Biochemist: The target is TusB from Moorella: MLVLLTRSPFQRQDYRRNLQLAMTQPGSEVILIQDAVLALHKAPADYQEMVDQARVQGINFYALAADLEARGLDTKATYPGTRVIDYGEMVDLAVKHGKVL

The starting minibinder is: SPSLEDLANEIKARMKDAVKEKGMSPEKRSAAAEIGLIILLLMAEDNGIEVTEEEVEEKAKEFIQAVNSVPN

Predicted complex (target, then binder):
């Protein structure tokens, strides 16, 4: 499945439910959009631990370039374990999975 | 606080920019409009904005029009 995270992990903890669901389905992928991209700058330790667990299970992480740019984050920087993508690449991921949460 | 219209306008702008840059096929434009609507509903929920069935249908049409307004 494709999972969209929209909130900073400092604001909400609903990333827990969404990442747990992703980890139950092989081949799931996660896209950070909106305020969720702020996690690439700074994130709670509990969030980072769960992301690390999801990566060990083969879940890929992406962040939307437009949302990084809107928040003053460098779209060309290296973010370990997360690939920066554009809207068209997000659409390609949505078509690939067919189910978005 | 943003309105539903503010959120929809932001998403339309992003969709149009993506279509311009990538030169999307009709099928991919349809998919872009569908993912745009999903993002709108997620953003509305995050902002405590209640969206009626009529508003969903209206925004779905607007998003299809937005992606199709961009020349190839």
């Amino acid at each position: 499945m494709l999972v969209l995270l929209t909130r900073s992990p400092f604001q909400r903890q609903d990333y827990r439910r969404n990442l747990q669901l992703a980890m139950t389905q092989p081949g799931s992928e996660v896209i950070l959009i909106q305020d969720a991209v702020l996690a690439l700058h700074k994130a709670p330790a509990d969030y980072q631990e769960m992301v690390d667990q999801a990566r060990v299970q083969g879940i890929n992480f992406y962040a939307l370039a437009a949302d990084l740019e809107a928040r003053g984050l460098d779209t060309k920087a290296t973010y370990p374990g997360t690939r920066v993508i554009d809207y068209g690449e997000m659409v390609d991921l949505a078509v690939k999975h067919g189910k978005v949460l | 606080s943003p309105s539903l219209e503010d959120l929809a306008n932001e998403i339309k702008a992003r969709m149009k920019d993506a279509v311009k840059e990538k030169g999307m096929s009709p099928e991919k434009r349809s998919a872009a409009a569908e993912i745009g609507l999903i993002i709108l509903l997620l953003m509305a929920e995050d902002n405590g904005i209640e969206v009626t069935e009529e508003e969903v249908e209206e925004k779905a049409k607007e998003f299809i029009q937005a992606v199709n307004s961009v020349p190839n």

Structural biologist: All the structures and binding outcomes here come from computation, not measurement.

Biochemist: With that minibinder as the template, what does lysine in place of Ala32, in helix 2, do?

Structural biologist: It is predicted to weaken binding greatly. Ala32 touches the target's Val91 and hydrogen-bonds through backbone to Tyr87. Lysine instead reaches the backbone of Val95 and His97 in a different pose, suggesting the original arrangement lacks room for it.

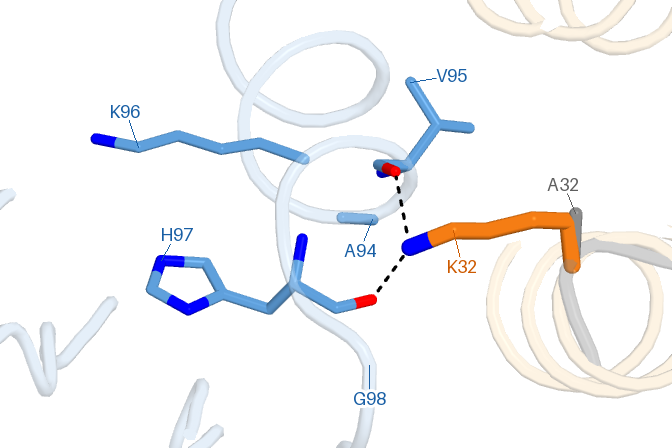
Lysine in place of Ala32 near target Val95 and His97, old binder overlaid on the new pose, with the old side chain gray, the new orange and target residues blue. In every panel, a dashed line is a polar contact in that particular model; only those that persist from model to model count as bonds in the text.

Biochemist: And valine in place of Ala18, in helix 1?

Structural biologist: That design is a much poorer predicted binder. Both residues rest against the target's Tyr87, so the contacts don't explain it.

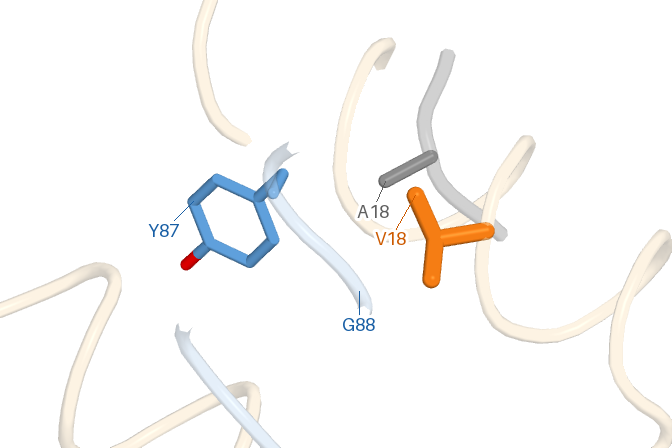
Valine in place of Ala18, with target Tyr87 and Gly88.

Biochemist: What about tryptophan in place of Glu10, also in helix 1?

Structural biologist: It is computed to be highly unfavorable. Glutamate only grazes the target's Gln34, while tryptophan lies against Gly88 in a shifted pose. The binder's Arg14 loses its salt bridge to target Asp67, and its Ile35 and Ile38 leave Tyr87 and Val100, respectively.

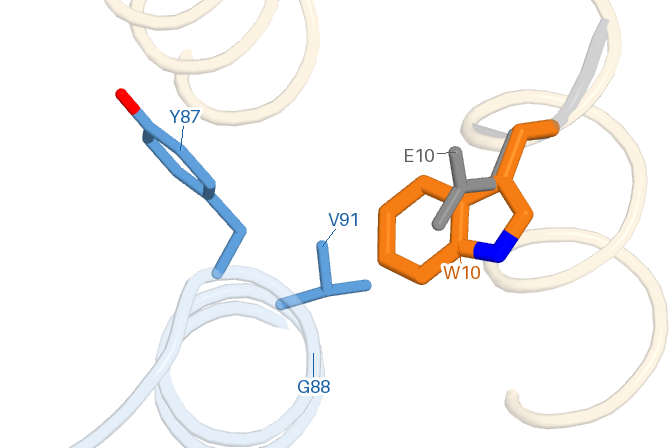
Tryptophan in place of Glu10 near target Tyr87, Gly88 and Val91, old binder overlaid on the new pose.

Biochemist: How does phenylalanine in place of Ala18 fare?

Structural biologist: It is predicted to be strongly deleterious. The ring adds target Asp86 to alanine's Tyr87 contact, but the binder's Ile35 loses Tyr87 and Val100, and its Leu42 loses Thr6. Taken with valine, this suggests position 18 needs to stay small.

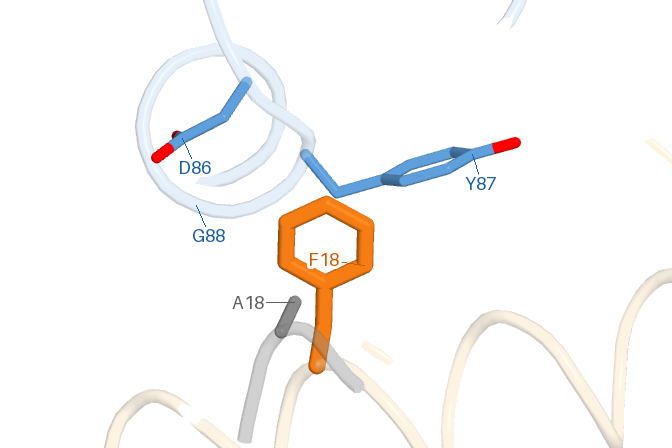
Phenylalanine in place of Ala18, with target Asp86, Tyr87 and Gly88.

Biochemist: And histidine in place of Lys22, in helix 1?

Structural biologist: This is predicted to strengthen binding, and it becomes the template. Lysine's salt bridge to target Asp86 gives way to a hydrogen bond, and the ring settles against Gly88. Glycine leaves backbone exposed, which may suit a compact, flat ring.

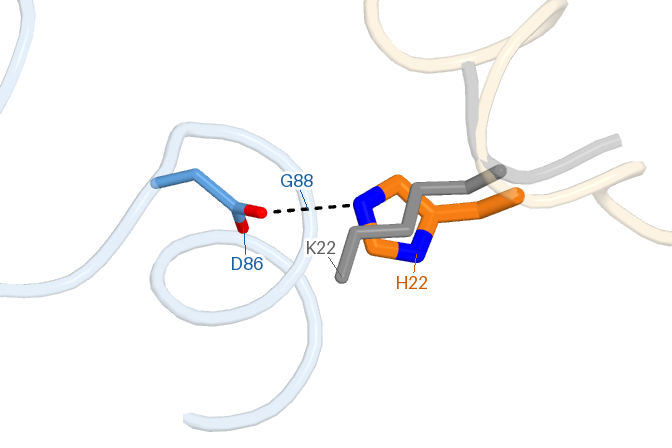
Histidine in place of Lys22, with target Asp86 and Gly88.

Biochemist: What does histidine in place of Arg14, in helix 1, do?

Structural biologist: It gives a poorer predicted binder. Histidine retains arginine's contact with the target's Tyr87 but, being shorter and mostly uncharged, forms no salt bridge with Asp67. That loss may matter in this template.

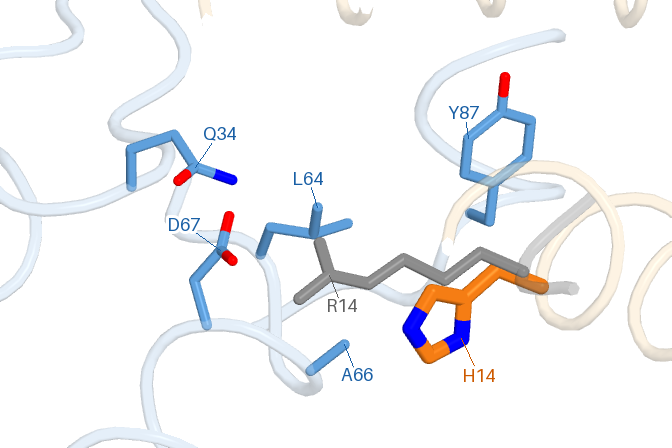
Histidine in place of Arg14, with target Asp67 and Tyr87.

Biochemist: Suppose we combine leucine in place of Arg14 with tyrosine in place of Asp46, in helix 2?

Structural biologist: Together they are predicted to weaken binding sharply. Leucine touches target Ala66 and Tyr87 but cannot pair with Asp67. Tyrosine stays against target Arg7, without aspartate's salt bridge there or its hydrogen bond to Thr6. Either loss could be responsible.

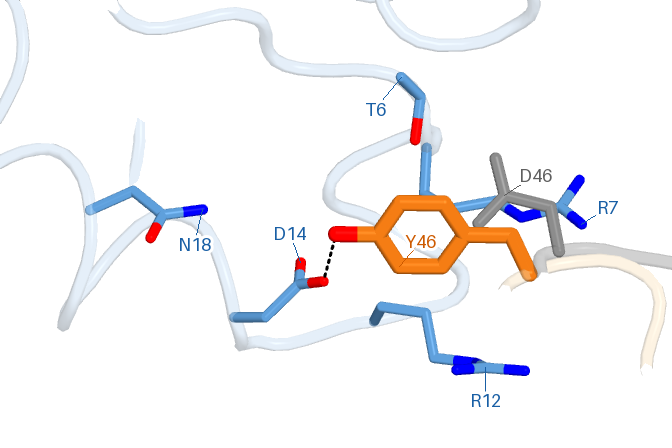
Tyrosine in place of Asp46, with target Thr6, Arg7 and Arg12.

Biochemist: What about lysine in place of Leu42, in helix 2, with leucine in place of Phe63, in helix 3?

Structural biologist: The pair is computed to be very unfavorable. The pose changes: position 42 leaves target Leu4 and Thr6 for Ile33, Tyr87 and a salt bridge with Asp67. Neither residue at 63 steadily contacts the target, though that mutation might disturb the binder's own fold.

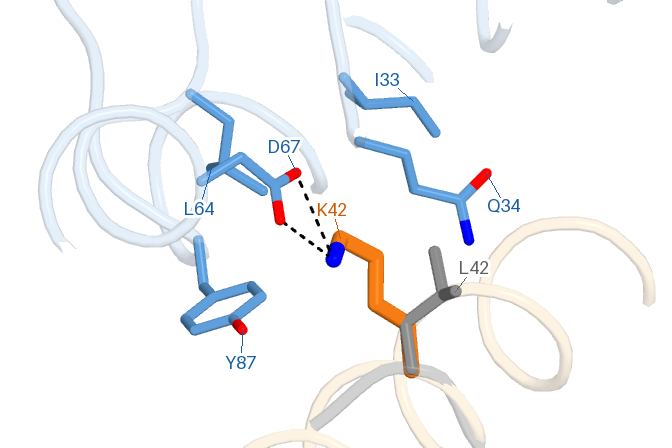
Lysine in place of Leu42 near target Ile33, Asp67 and Tyr87, old binder overlaid on the new pose.

Biochemist: And asparagine in place of Arg14, plus arginine in place of His22?

Structural biologist: That is predicted to be deleterious. Asparagine keeps target Tyr87 but loses Asp67, while Arg22 stays against Gly88 and forms salt bridges with Asp86 and Asp92. The binder's Ile39 gains contact with Tyr87 as its Ala32 loses the hydrogen bond there. Extra charge pairs evidently guarantee nothing.

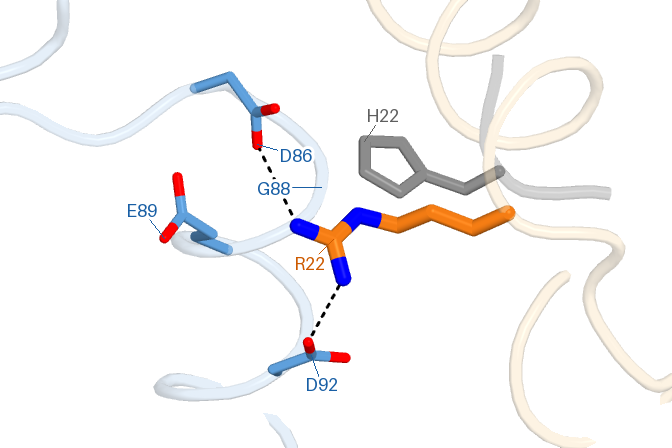
Arginine in place of His22, with target Asp86, Gly88 and Asp92.

Biochemist: How about tyrosine in place of His22, with leucine in place of Ala31, in helix 2?

Structural biologist: The result is a far poorer predicted binder, with no reliable placement on the target. In the template, His22 meets target Asp86 and Gly88, and Ala31 just brushes Val91 and Val95. Both replacements are larger, so crowding is possible.

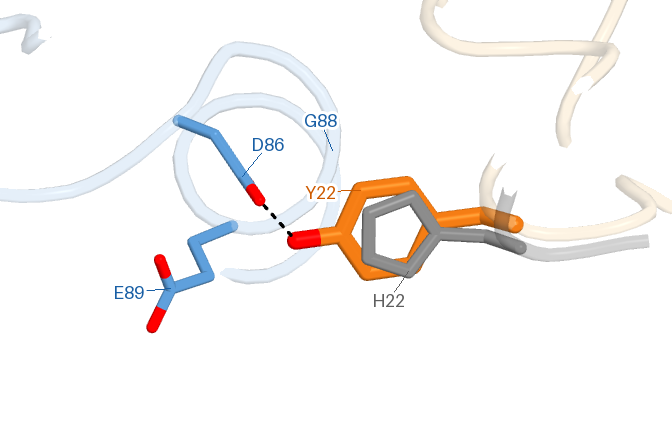
Tyrosine in place of His22, with target Asp86, Gly88 and Glu89.

Biochemist: What of valine in place of Ile35 and phenylalanine in place of Met43, both in helix 2?

Structural biologist: They are predicted to weaken binding substantially. In an altered pose, position 35 keeps target Val100 but exchanges Tyr87 and Met90 for Ala94, while position 43 moves from Gln34 to Tyr87. Valine may underfill the hydrophobic patch, or the rigid ring may displace the helix.

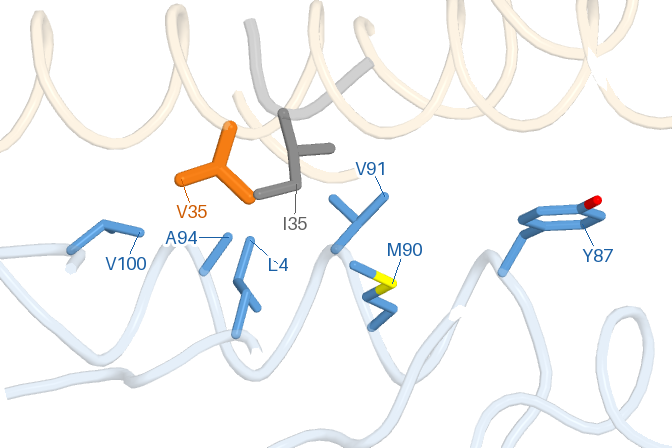
Valine in place of Ile35, with target Tyr87, Met90, Ala94 and Val100.

Biochemist: And tyrosine in place of Glu45, in the same helix?

Structural biologist: It is computed to be unfavorable. Glutamate skims the target's Arg7, and tyrosine merely skims Arg12. The binder's Asp46 gains a backbone hydrogen bond to Arg7, but its His22 leaves Gly88. Removing a negative charge near these arginines may contribute.

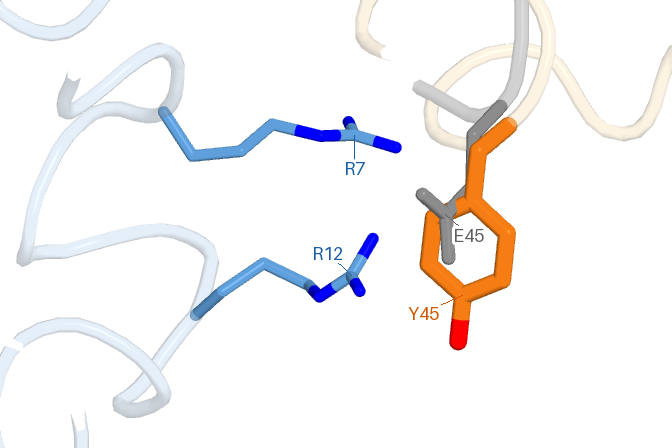
Tyrosine in place of Glu45, with target Arg7 and Arg12.

Biochemist: What happens with phenylalanine in place of Ala18 and glutamine in place of Asp46?

Structural biologist: They are predicted to be severely deleterious, and the pose is too uncertain to read. Phenylalanine was already costly alone beside the target's Tyr87, and neutral glutamine cannot reproduce aspartate's salt bridge to Arg7.

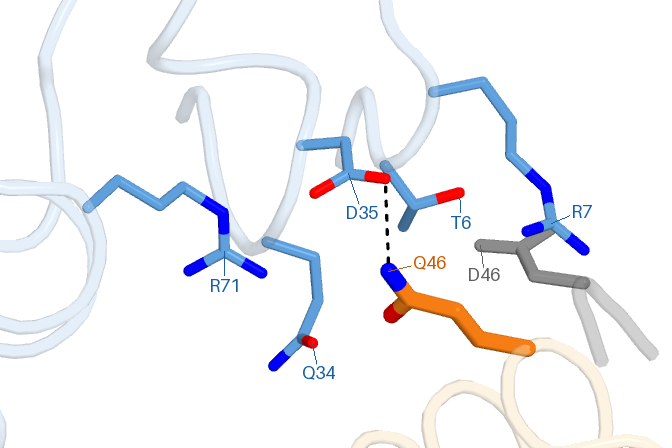
Glutamine in place of Asp46, with target Thr6 and Arg7.

Biochemist: And serine in place of Arg14, with glutamine in place of Met43?

Structural biologist: This design is a much poorer predicted binder. Serine loses target Asp67 and hardly reaches Tyr87, while glutamine retains only a trace of methionine's contact with Gln34. Thinner packing at both sites is a plausible cause.

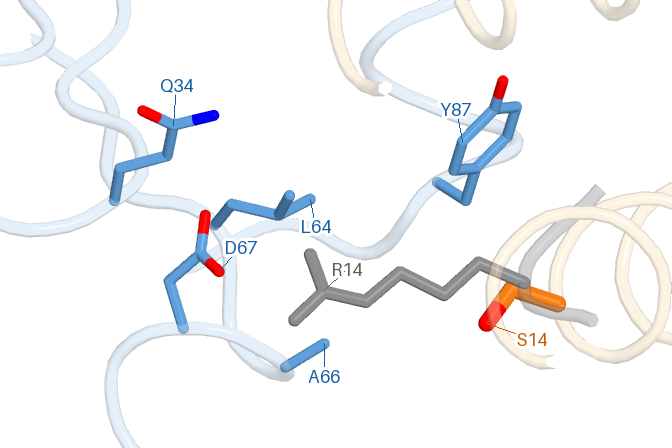
Serine in place of Arg14, with target Gln34, Asp67 and Tyr87.

Biochemist: What about arginine in place of Ala32 and glutamate in place of Asp46?

Structural biologist: The combination is computed to be strongly unfavorable, and no dependable pose emerges. Arginine, like lysine, may not fit where alanine meets target Tyr87 and Val91. Glutamate preserves the charge facing Arg7 but adds length, and its own effect is unresolved.

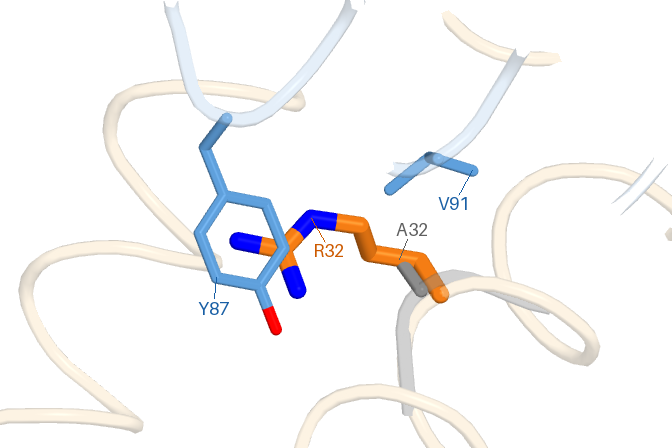
Arginine in place of Ala32 near target Tyr87 and Val91, the variant overlaid on the template's pose.

Biochemist: How does arginine in place of Glu34, in helix 2, fare with lysine in place of Leu42?

Structural biologist: The pair is predicted to be beneficial, giving a new template. Glutamate had no steady contact, whereas arginine hydrogen-bonds to the backbone of target Ala94. Lysine keeps leucine's contacts with Leu4 and Thr6 and adds a hydrogen bond to Leu4's backbone. Both long side chains can donate to exposed carbonyls, though lysine's earlier showing suggests context matters.

Elsewhere, the binder's Met24 gains target Val91, and its Ile35 trades Tyr87 for Leu4. Its His22 and Ala32 lose their hydrogen bonds to Asp86 and Tyr87.

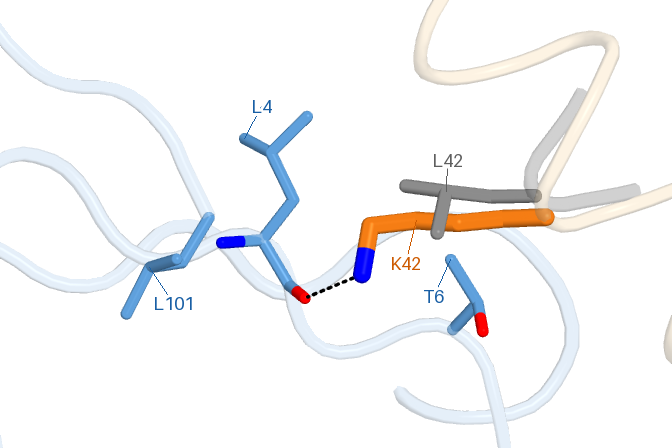
Lysine in place of Leu42, with target Leu4, Thr6 and Leu101.

Biochemist: On this template, what does histidine in place of Arg14 do?

Structural biologist: Here it is predicted to be neutral, and the template keeps arginine. Again target Tyr87 is retained and the Asp67 salt bridge lost, but the binder's His22 regains its hydrogen bond to Asp86, perhaps compensating.

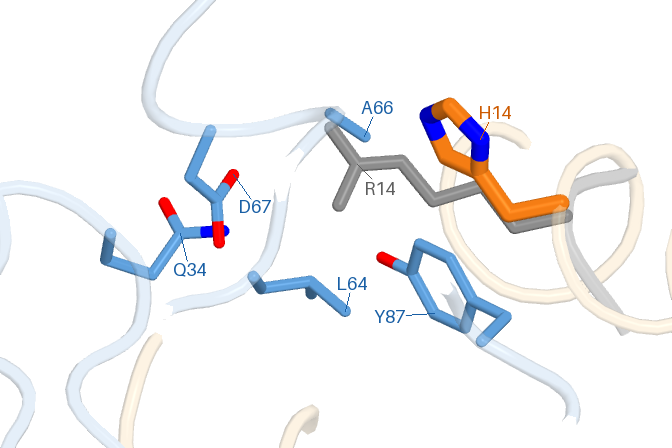
Histidine in place of Arg14, with target Ala66, Asp67 and Tyr87.

Biochemist: And phenylalanine in place of Met15, in helix 1, with arginine in place of Lys28, in helix 2?

Structural biologist: That is a better predicted binder, and both mutations are kept. Methionine touched target Tyr87, while phenylalanine also reaches Met90 and Val91, plausibly filling that hydrophobic surface better. Arginine preserves lysine's salt bridge to Asp92. The binder's Arg14 loses its Asp67 bridge, but its Glu21 no longer sits near the like-charged Asp86. Neither mutation can take sole credit.

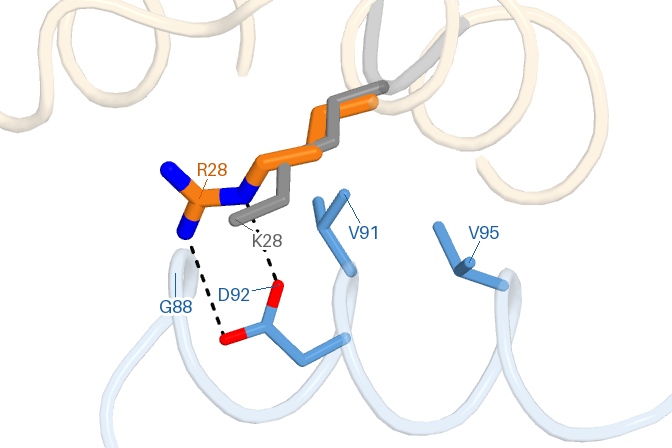
Arginine in place of Lys28, with target Val91, Asp92 and Val95.

Biochemist: Which design is best overall?

Structural biologist: That one, carrying Phe15, His22, Arg28, Arg34 and Lys42. It is a far better predicted binder than the start, with a confidently modelled interface: SPSLEDLANEIKARFKDAVKEHGMSPERRSAAARIGLIILLKMAEDNGIEVTEEEVEEKAKEFIQAVNSVPN

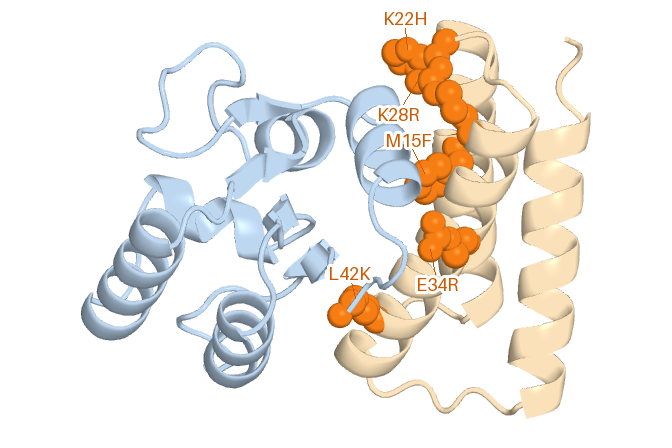
The final complex, target pale blue and binder pale orange, with side chains that differ from the start as orange spheres.

Biochemist: So what does this target want from a binder?

Structural biologist: The predictions favor a hydrophobic center, with the binder's Phe15, Ile35, Ile38 and Ile39 covering target Leu4, Ile33, Tyr87, Met90, Val91, Ala94 and Val100, and alanines at 18, 31 and 32 allowing a close approach. Around it, they favor histidine at 22 against target Gly88, a positive charge at 28 for Asp92, methionine at 43 against Gln34, and aspartate at 46 for Thr6 and Arg7. Arg34 and Lys42, taken together, supply long donors for the target's backbone. Binder position 14 seems to need enough bulk to reach Tyr87, while its salt bridge can be dispensable.

They disfavor larger residues at binder positions 18 and 32, the aromatics tried at 10 and 45, and new contacts gained at the cost of the central packing. Every design replacing Asp46 is also a much poorer predicted binder, though each carries a second mutation.